A binder at this site on the Pseudomonas DUF1652 domain-containing protein faced a mixed chemical problem: hydrophobic side chains from a strand and a helix lay among acidic groups, arginines and polar backbone. Every structure and binding effect described here was computed, and none was measured.

Target sequence: MIAQAQLRRLIEQGFAPLACAFSTGADSTLTLRVYEPQSGRVDLVVTGINLRRLETEADVQAMIEELRYELQSNSINQLYLS

Starting antibody Fv: VH: QVQLVQSGAEVKKPGSSVKVSCKASGYTFSRGSISWVRQAPGQGLEYLGYIRIRFEAANYNDKFKGRVTITADKSTSTAYMELSSLRSEDTAVYYCARRDVYYGPYALDVWGQGTMVTVSS VL: DVVMTQSPLSLPVTLGQPASISCRSSQSIDPSNGGSSLYWFQQRPGQSPRRLIYKVSNRASGVPDRFSGSGSGTDFTLKISRVEAEDVGVYYCMQKVLNTLTFGQGTKLEIK

Co-folded model of the target and the binder:
Amino acid sequence: MIAQAQLRRLIEQGFAPLACAFSTGADSTLTLRVYEPQSGRVDLVVTGINLRRLETEADVQAMIEELRYELQSNSINQLYLS
Amino acid sequence: QVQLVQSGAEVKKPGSSVKVSCKASGYTFSRGSISWVRQAPGQGLEYLGYIRIRFEAANYNDKFKGRVTITADKSTSTAYMELSSLRSEDTAVYYCARRDVYYGPYALDVWGQGTMVTVSS
Amino acid sequence: DVVMTQSPLSLPVTLGQPASISCRSSQSIDPSNGGSSLYWFQQRPGQSPRRLIYKVSNRASGVPDRFSGSGSGTDFTLKISRVEAEDVGVYYCMQKVLNTLTFGQGTKLEIK
């Protein structure tokens, strides 16, 4: 598992300028909320993230890339998708 | 030509478990989610949960807490839903449905054909 | 928990006439929020559900333009401008709020 401080930094950097909120469950799962900080609008919630699958920085970056695609698609996909 | 093909009908006894498969083709399986929805005879649609394939993040409807397990095998592009401690009221058609963020609008755009699960003594 | 309430539950319609199905959510849905939205599905007899409308008012690919969706806040509507025989089936609204999917109880459309 990647250290929690490094995980937080990577996720926060990966979603900037959106903000992130984290919570962990007793079963080594992570809940991630991605929100617009000025309005508080929540744009994405991911529950059940298996922390044991986040072993390296590359694992975290792959997760971030996938979630960024989802964020883009949730926002204005008719205007950006061909 | 995106397809979700589910395993065949099953007849089960109360107290047992069932595992339904959902094989995906025609898209990049690891870049999406598979949701599971059931429909009891003559009833509406009921959400069971979903799995985000790439990082194995599963989420479940609290109604089924502890009885449902959703998994995926990336090497075979197949998702699974297992429901344990079966009761007669679990008799239903079970559907898988795709959410793929890279190919357009995002909730349940492609559905499997359904799998009838009958629980009878 | 979000509760989705459809009305009517049974909708007999004369062929060629318009039909309107209402969906009300117990929790406000902001269509501009990427984390929540409202969808409509059609289930013909003996078939799997089919997505009709995504994000309140956008028709899915292959859906005839006689289908339209509208609404905001807690109140949403599916309209069929001219009902055809192939439109028989059950219609479901569904709210997506972040990770949670909640279906309405369904509206059975039939030709009278």
């Amino acid at each position: 598992m990647i250290a929690q401080a490094q995980l937080r930094r990577l996720i926060e950097q990966g979603f900037a300028p959106l903000a992130c909120a984290f919570s962990t469950g007793a079963d080594s799962t992570l809940t991630l909320r991605v929100y617009e900080p000025q309005s508080g609008r929540v744009d994405l919630v991911v529950t059940g993230i298996n922390l044991r699958r986040l072993e390296t920085e590359a694992d975290v970056q792959a997760m971030i890339e996938e979630l960024r695609y989802e964020l883009q698609s949730n926002s204005i996909n008719q205007l950006y998708l061909s | 030509q995106v397809q979700l093909v589910q395993s065949g009908a099953e007849v089960k006894k109360p107290g047992s478990s069932v595992k339904v498969s959902c094989k995906a083709s025609g898209y990049t399986f690891s870049r999406g989610s598979i949701s599971w929805v059931r429909q009891a005879p003559g009833q509406g649609l009921e959400y069971l949960g979903y799995i985000r394939i790439r990082f194995e993040a599963a989420n479940y409807n609290d109604k089924f807490k502890g009885r449902v397990t959703i998994t995926a095998d990336k090497s075979t592009s197949t998702a699974y839903m297992e429901l344990s401690s079966l009761r007669s009221e679990d008799t239903a058609v079970y559907y898988c449905a795709r959410r793929d963020v890279y190919y357009g609008p995002y909730a349940l755009d492609v559905w499997g054909q359904g799998t009838m699960v009958t629980v009878s003594s | 928990d979000v509760v989705m309430t459809q009305s009517p539950l049974s909708l007999p319609v004369t062929l060629g006439q318009p039909a309107s199905i209402s969906c009300r959510s117990s929790q406000s849905i902001d269509p501009s929020n990427g984390g929540s939205s409202l969808y409509w599905f059609q289930q013909r007899p003996g078939q799997s559900p089919r997505r009709l409308i995504y994000k309140v008012s956008n028709r899915a690919s292959g859906v005839p333009d006689r289908f339209s969706g509208s609404g905001s806040g807690t109140d949403f509507t599916l309209k069929i401008s001219r009902v055809e025989a192939e439109d028989v089936g059950v219609y479901y609204c569904m709210q997506k709020v972040l990770n949670t999917l909640t279906f309405g109880q369904g509206t059975k459309l039939e030709i009278k």

Numbering is sequential along each chain. Binder residues carry HC (heavy chain) or LC (light chain), and unlabelled residues belong to the target. Each variant was built on the template, meaning the best design so far, and compared with it.

HC p.Arg52His + LC p.Leu98Tyr replaced a CDR-H2 arginine that lay against Val46 and salt-bridged Glu70, and a CDR-L3 leucine resting on Val42 and Leu44. The predicted result was a large loss in binding. No reliable pose emerged. A lost salt bridge or crowding by tyrosine could each have been responsible.

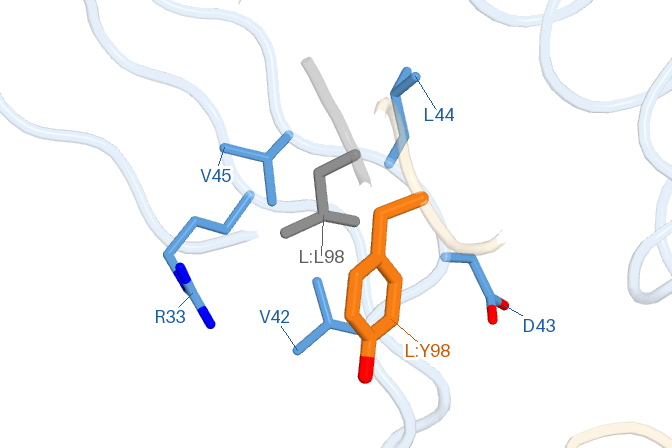
LC p.Leu98Tyr is shown near Val42 and Leu44, with the old side chain gray, the new one orange and target residues blue. Only one of the repeated predictions is pictured each time, with dashes for its possible hydrogen bonds; only those that persist from model to model count as bonds in the text.

HC p.Tyr102His + LC p.Gly35Arg + LC p.Asn99Gln changed a CDR-H3 ring against Tyr69, a CDR-L1 glycine grazing Asp43, and a CDR-L3 amide hydrogen-bonded to the Val45 backbone. The computed verdict was neutral. Glutamine kept that bond and added one to Glu70, while arginine engaged Arg41 and Val42. Histidine only brushed Tyr69, possibly offsetting those additions.

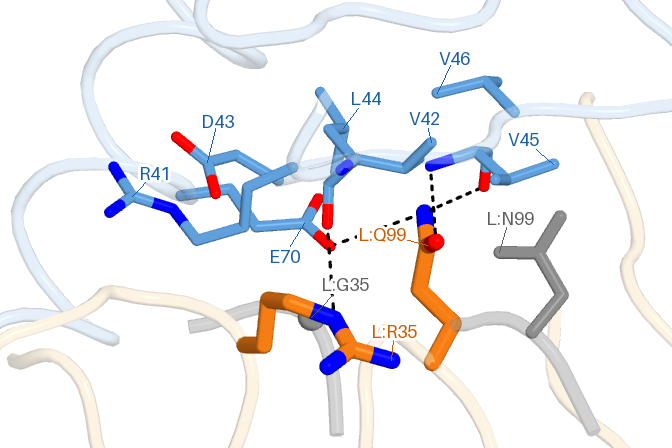
LC p.Asn99Gln and LC p.Gly35Arg are shown with Arg41, Val42, Val45 and Glu70.

HC p.Glu56Lys + HC p.Tyr106Arg altered the CDR-H2 salt-bridge partner of Arg53 and a CDR-H3 ring against Ser73. This binder was predicted to perform like the template. Lysine put positive charge near Arg53 and arginine found no stable partner, suggesting that both old contacts were dispensable, or that new CDR-H3 packing on Glu65 and Tyr69 compensated.

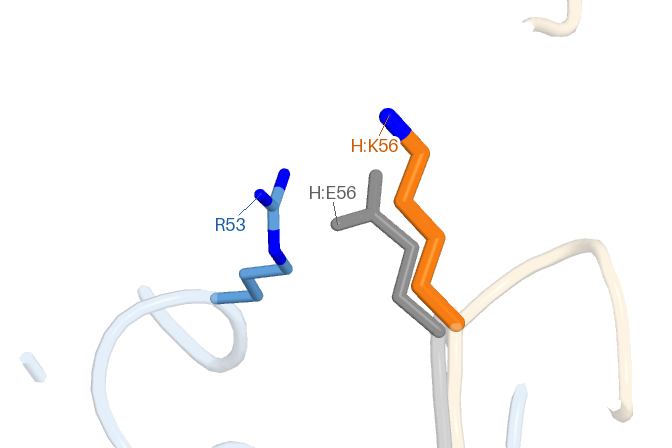
HC p.Glu56Lys is shown beside Arg53.

LC p.Lys55Asn shortened a CDR-L2 side chain that hydrogen-bonded to the Ser73 backbone. Neither variant nor template was the better predicted binder. Asparagine scarcely reached Ser73, and LC Asn33 left Arg41, so these contacts probably contributed little.

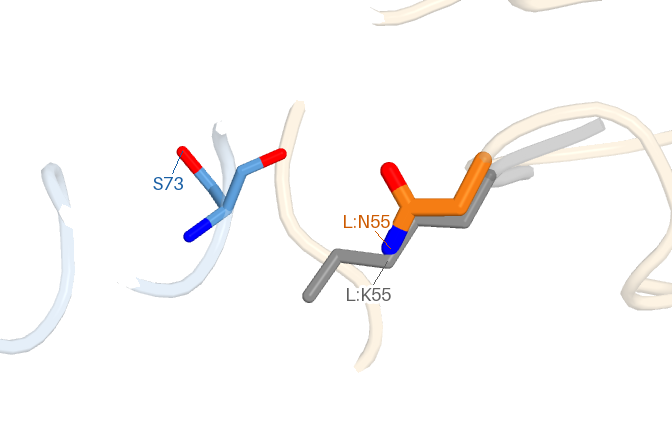
LC p.Lys55Asn is shown near Ser73, with the old binder overlaid on the new pose.

HC p.Arg54Glu + HC p.Tyr102Arg + LC p.Gly34Pro replaced an arginine touching Ala62 and salt-bridging Glu66, the ring on Tyr69, and a glycine whose backbone bonded to Asn74. Binding was expected to be no different. Glutamate disengaged, but HC Arg102 now paired with Glu66 while still touching Tyr69, perhaps supplying the lost bridge from another loop. Proline settled against Arg41, Asp43 and Asn74.

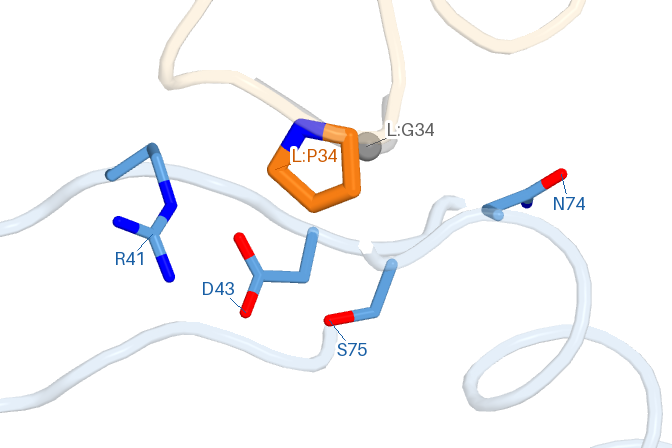
LC p.Gly34Pro is shown among Arg41, Asp43 and Asn74.

HC p.Glu56Asp + LC p.Gly35Asn shortened the acid paired with Arg53 and enlarged the glycine near Asp43. Predicted binding was on a par with the template. Aspartate kept the salt bridge and leaned on Arg53, and asparagine met Asp43, apparently too little extra contact to matter.

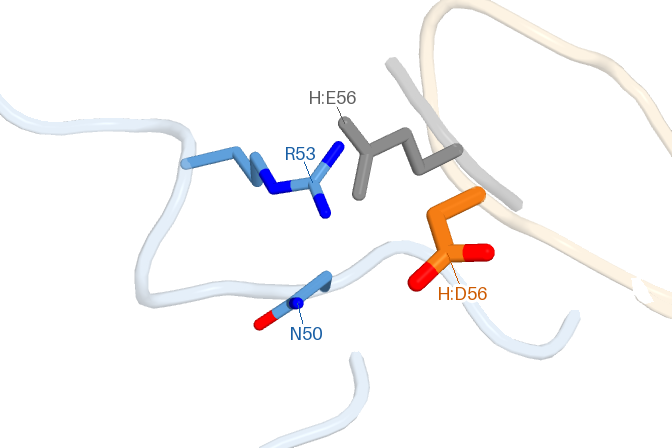
HC p.Glu56Asp is shown with Asn50 and Arg53.

HC p.Ser30Tyr + HC p.Tyr102Trp + HC p.Tyr106Leu changed a CDR-H1 serine grazing Glu66 and the rings against Tyr69 and Ser73. The modelled effect was neutral. The new tyrosine and tryptophan only skimmed Glu66 and Tyr69, respectively, and leucine made no lasting contact. Bigger rings had brought no closer packing.

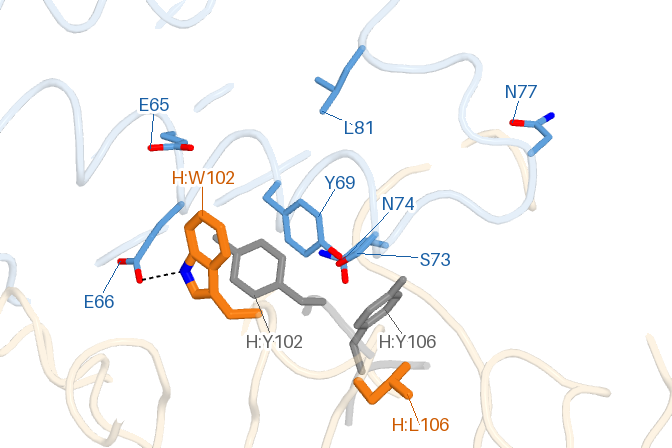
HC p.Tyr102Trp and HC p.Tyr106Leu are shown near Glu66, Tyr69 and Ser73.

HC p.Gly32Tyr + HC p.Glu56Asp changed a CDR-H1 glycine just within reach of Glu66, along with the partner of Arg53. This binder underperformed the template in the prediction and could not be placed confidently. Since the aspartate had been tolerated earlier, suspicion fell on tyrosine, which may have crowded a loop shaped around glycine.

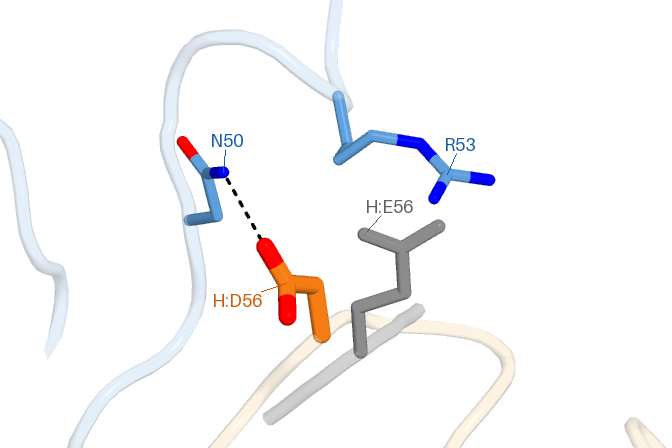
HC p.Glu56Asp is drawn alongside Asn50 and Arg53.

HC p.Tyr102Lys + LC p.Asn33Thr replaced residues resting on Tyr69 and Arg41, respectively. The prediction favored neither variant nor template. Both new side chains made only glancing contact, and HC Val101 came off Glu70. An aromatic ring at HC 102 thus seemed optional in this template.

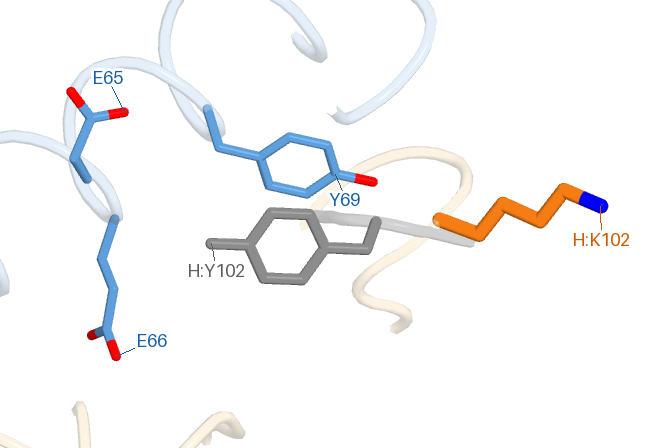
HC p.Tyr102Lys is shown with Glu65, Glu66 and Tyr69.

HC p.Ala58Thr changed a CDR-H2 alanine that lightly touched Thr47 and Gly48. The edit was expected to tighten binding, and this variant became the template. Threonine hydrogen-bonded to Thr47 through its own backbone. Alanine has the same backbone groups, so the branched side chain may have helped by holding them in a suitable position.

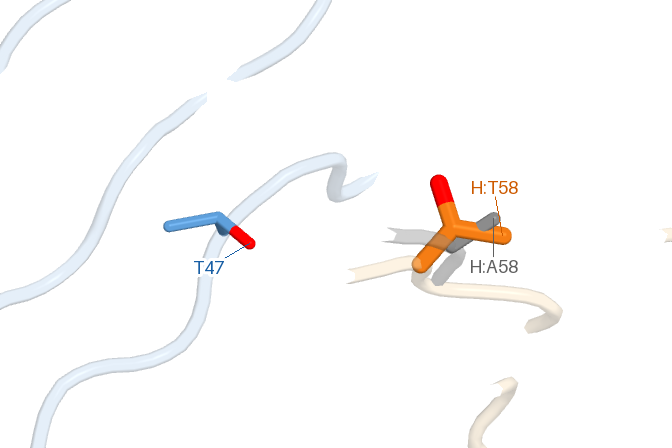
HC p.Ala58Thr is shown beside Thr47.

HC p.Arg52Ser + LC p.Ser36Asp + LC p.Lys96Asn replaced the arginine on Val46 and Glu70, a serine without a stable partner, and a lysine brushing Asn74. The result was a large predicted loss, with no dependable pose. Both variants lacking HC Arg52 had fared badly, which implicated its reach and charge, although neither isolated it.

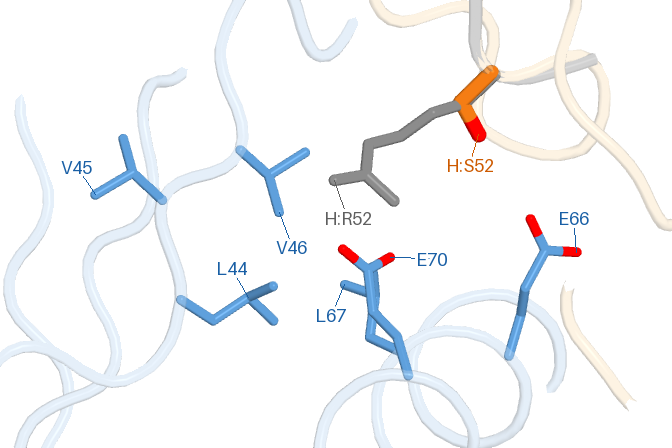
HC p.Arg52Ser is shown near Val46 and Glu70, with the variant overlaid on the earlier pose.

HC p.Arg99Asp + LC p.Ser32Gln changed a CDR-H3 arginine that, in this template, lay against Glu70 and salt-bridged it, and a serine grazing Ile76. The computed verdict was neutral. Aspartate held no contact, while glutamine touched Arg41 and bonded to it through its own backbone. Either the bridge was worth little or the new contact covered its loss.

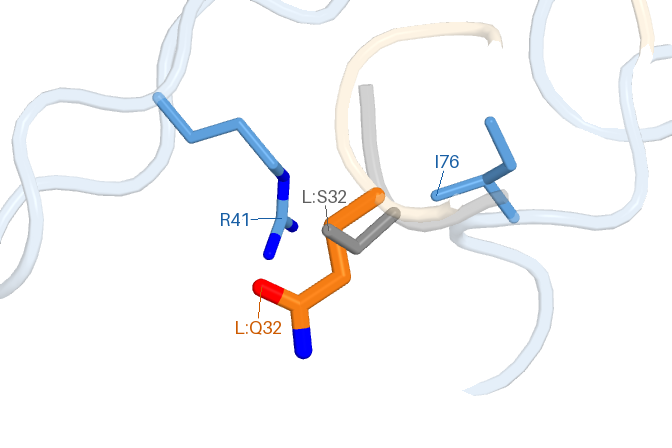
LC p.Ser32Gln is shown with Arg41 and Ile76.

HC p.Arg99Ser + LC p.Asn99Asp replaced that same Glu70 partner and the asparagine bonded to the Val45 backbone. This binder was predicted to outperform the template by a wide margin, and both edits were carried forward. Serine made no stable contact, and aspartate packed against and hydrogen-bonded to Thr47. The pose shifted, pairing the HC Thr58 and Gly48 backbones and bringing HC Tyr102 onto Ser73 and LC Ser32 onto Arg41. A small, uncharged residue at HC 99 may have allowed this reseating, but the two edits were not separated.

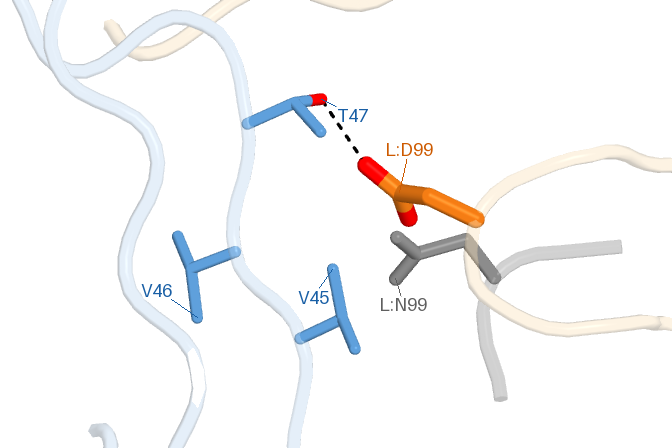
LC p.Asn99Asp is shown with Val45, Val46 and Thr47.

LC p.Asp99Ser removed the carboxylate that had bonded to Thr47. Neither design emerged as the better predicted binder, so aspartate stayed. Serine only skimmed Val45 and Thr47, suggesting that the preceding gain did not depend on that bond.

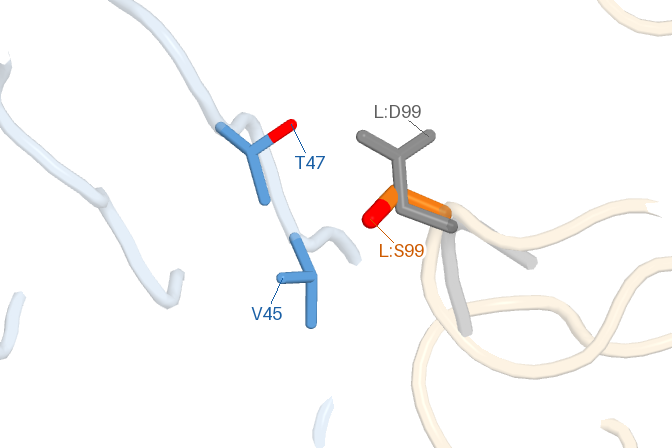
LC p.Asp99Ser is shown near Val45 and Thr47.

LC p.Ala60Asp + LC p.Lys96Arg changed CDR-L2 and CDR-L3 residues that had no stable target contact. Binding was expected to stay about the same. Aspartate remained unengaged and arginine just reached Glu70 and Asn74. Other light-chain contacts were traded, apparently evenly.

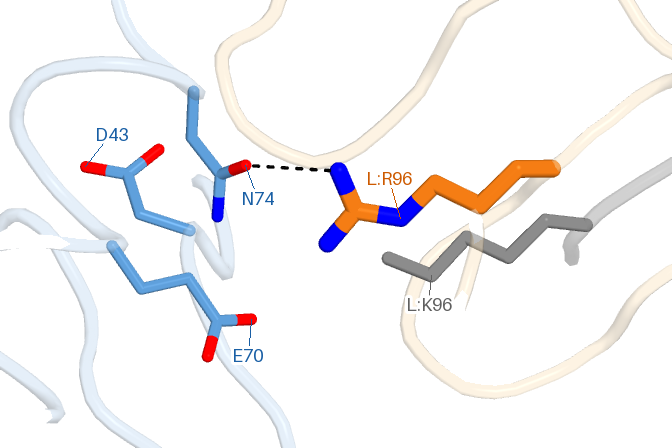
LC p.Lys96Arg is shown with Asp43, Glu70 and Asn74.

HC p.Ser30Lys + HC p.Tyr103Leu + HC p.Pro105Lys altered marginal contacts: serine with Glu66, tyrosine with Glu70 and Ser73, and proline with Glu70. The result was a predicted loss relative to the template. None of the replacements engaged firmly, HC Tyr102 left Ser73, and LC Lys55 lost a bond to Asn74, although LC Asp99 gained contacts. The original tyrosine and proline may have supported the shape of CDR-H3.

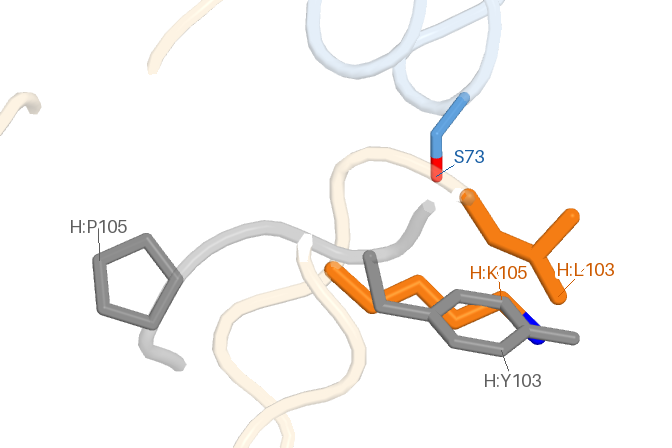
HC p.Tyr103Leu and HC p.Pro105Lys are shown near Ser73, with the old binder overlaid on the new pose.

HC p.Arg31Asp + LC p.Lys96Arg + LC p.Val97Tyr replaced one CDR-H1 and two CDR-L3 residues, none in steady contact with the target. The computed verdict was stabilizing for binding, and this became the template. Of the new residues, only arginine even grazed the target, at Glu70. LC Leu98 gained Val42 and LC Asp99 gained Val45 as other contacts lapsed, but much the same had happened in the neutral variant containing LC Arg96. The contacts therefore did not explain the gain.

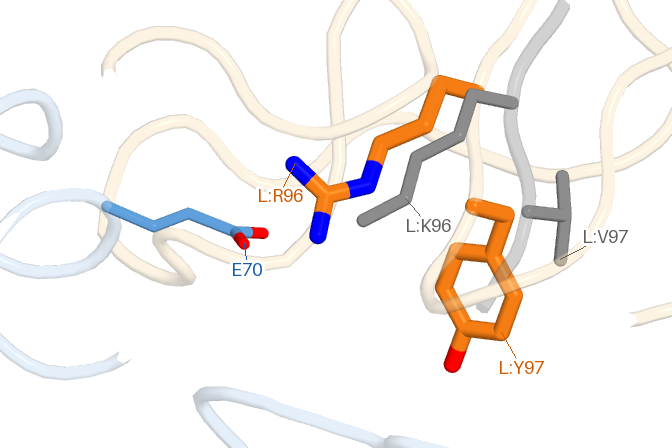
LC p.Lys96Arg and LC p.Val97Tyr are shown with Glu70.

HC p.Phe55Glu + HC p.Asn59Ile replaced a CDR-H2 ring nestled among Val46, Met63, Glu66 and Leu67, and an amide bonded to Thr47. Of the two designs, the template was by far the better predicted binder. The variant had no reliable pose. Putting an acid into a greasy patch beside Glu66 was probably costly, though isoleucine also lacked the polar group for the Thr47 bond.

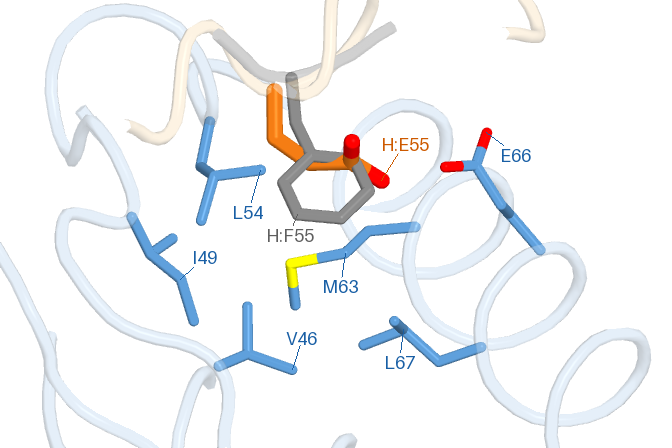
HC p.Phe55Glu is shown among Val46, Met63, Glu66 and Leu67, with the variant overlaid on the earlier pose.

The best design overall carried HC p.Arg31Asp + HC p.Ala58Thr + HC p.Arg99Ser + LC p.Lys96Arg + LC p.Val97Tyr + LC p.Asn99Asp. It had a confidently modelled interface and was predicted to bind far better than the start.

Its sequence: VH: QVQLVQSGAEVKKPGSSVKVSCKASGYTFSDGSISWVRQAPGQGLEYLGYIRIRFEATNYNDKFKGRVTITADKSTSTAYMELSSLRSEDTAVYYCARSDVYYGPYALDVWGQGTMVTVSS VL: DVVMTQSPLSLPVTLGQPASISCRSSQSIDPSNGGSSLYWFQQRPGQSPRRLIYKVSNRASGVPDRFSGSGSGTDFTLKISRVEAEDVGVYYCMQRYLDTLTFGQGTKLEIK

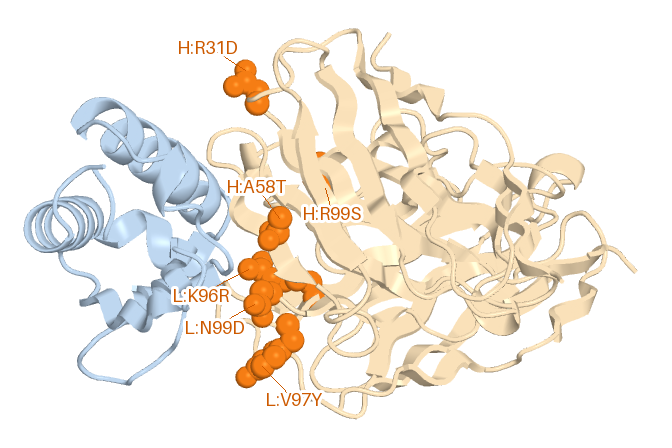
The whole final complex is shown with the target pale blue, the binder pale orange and side chains that differ from the start as orange spheres.

The predictions favored an interface anchored by CDR-H2: a hydrophobic ring at HC 55 against Val46, Met63 and Leu67, arginine at HC 52 for Glu70, and a polar amide at HC 59 for Thr47, all inferred from combined edits. Threonine at HC 58, whose backbone met Thr47 and Gly48, was the only gain traced to a single edit. Serine at HC 99 was favored alongside a small polar residue, aspartate or serine, at LC 99.

HC 56, HC 102, HC 106 and much of CDR-L1 tolerated substitution in the templates tried, and extra contacts there did not reliably improve predicted binding. The changes to avoid, each suspected from combined edits, were shortening HC Arg52, putting charge at HC 55, adding bulk at HC Gly32, and replacing HC Tyr103 and HC Pro105 together.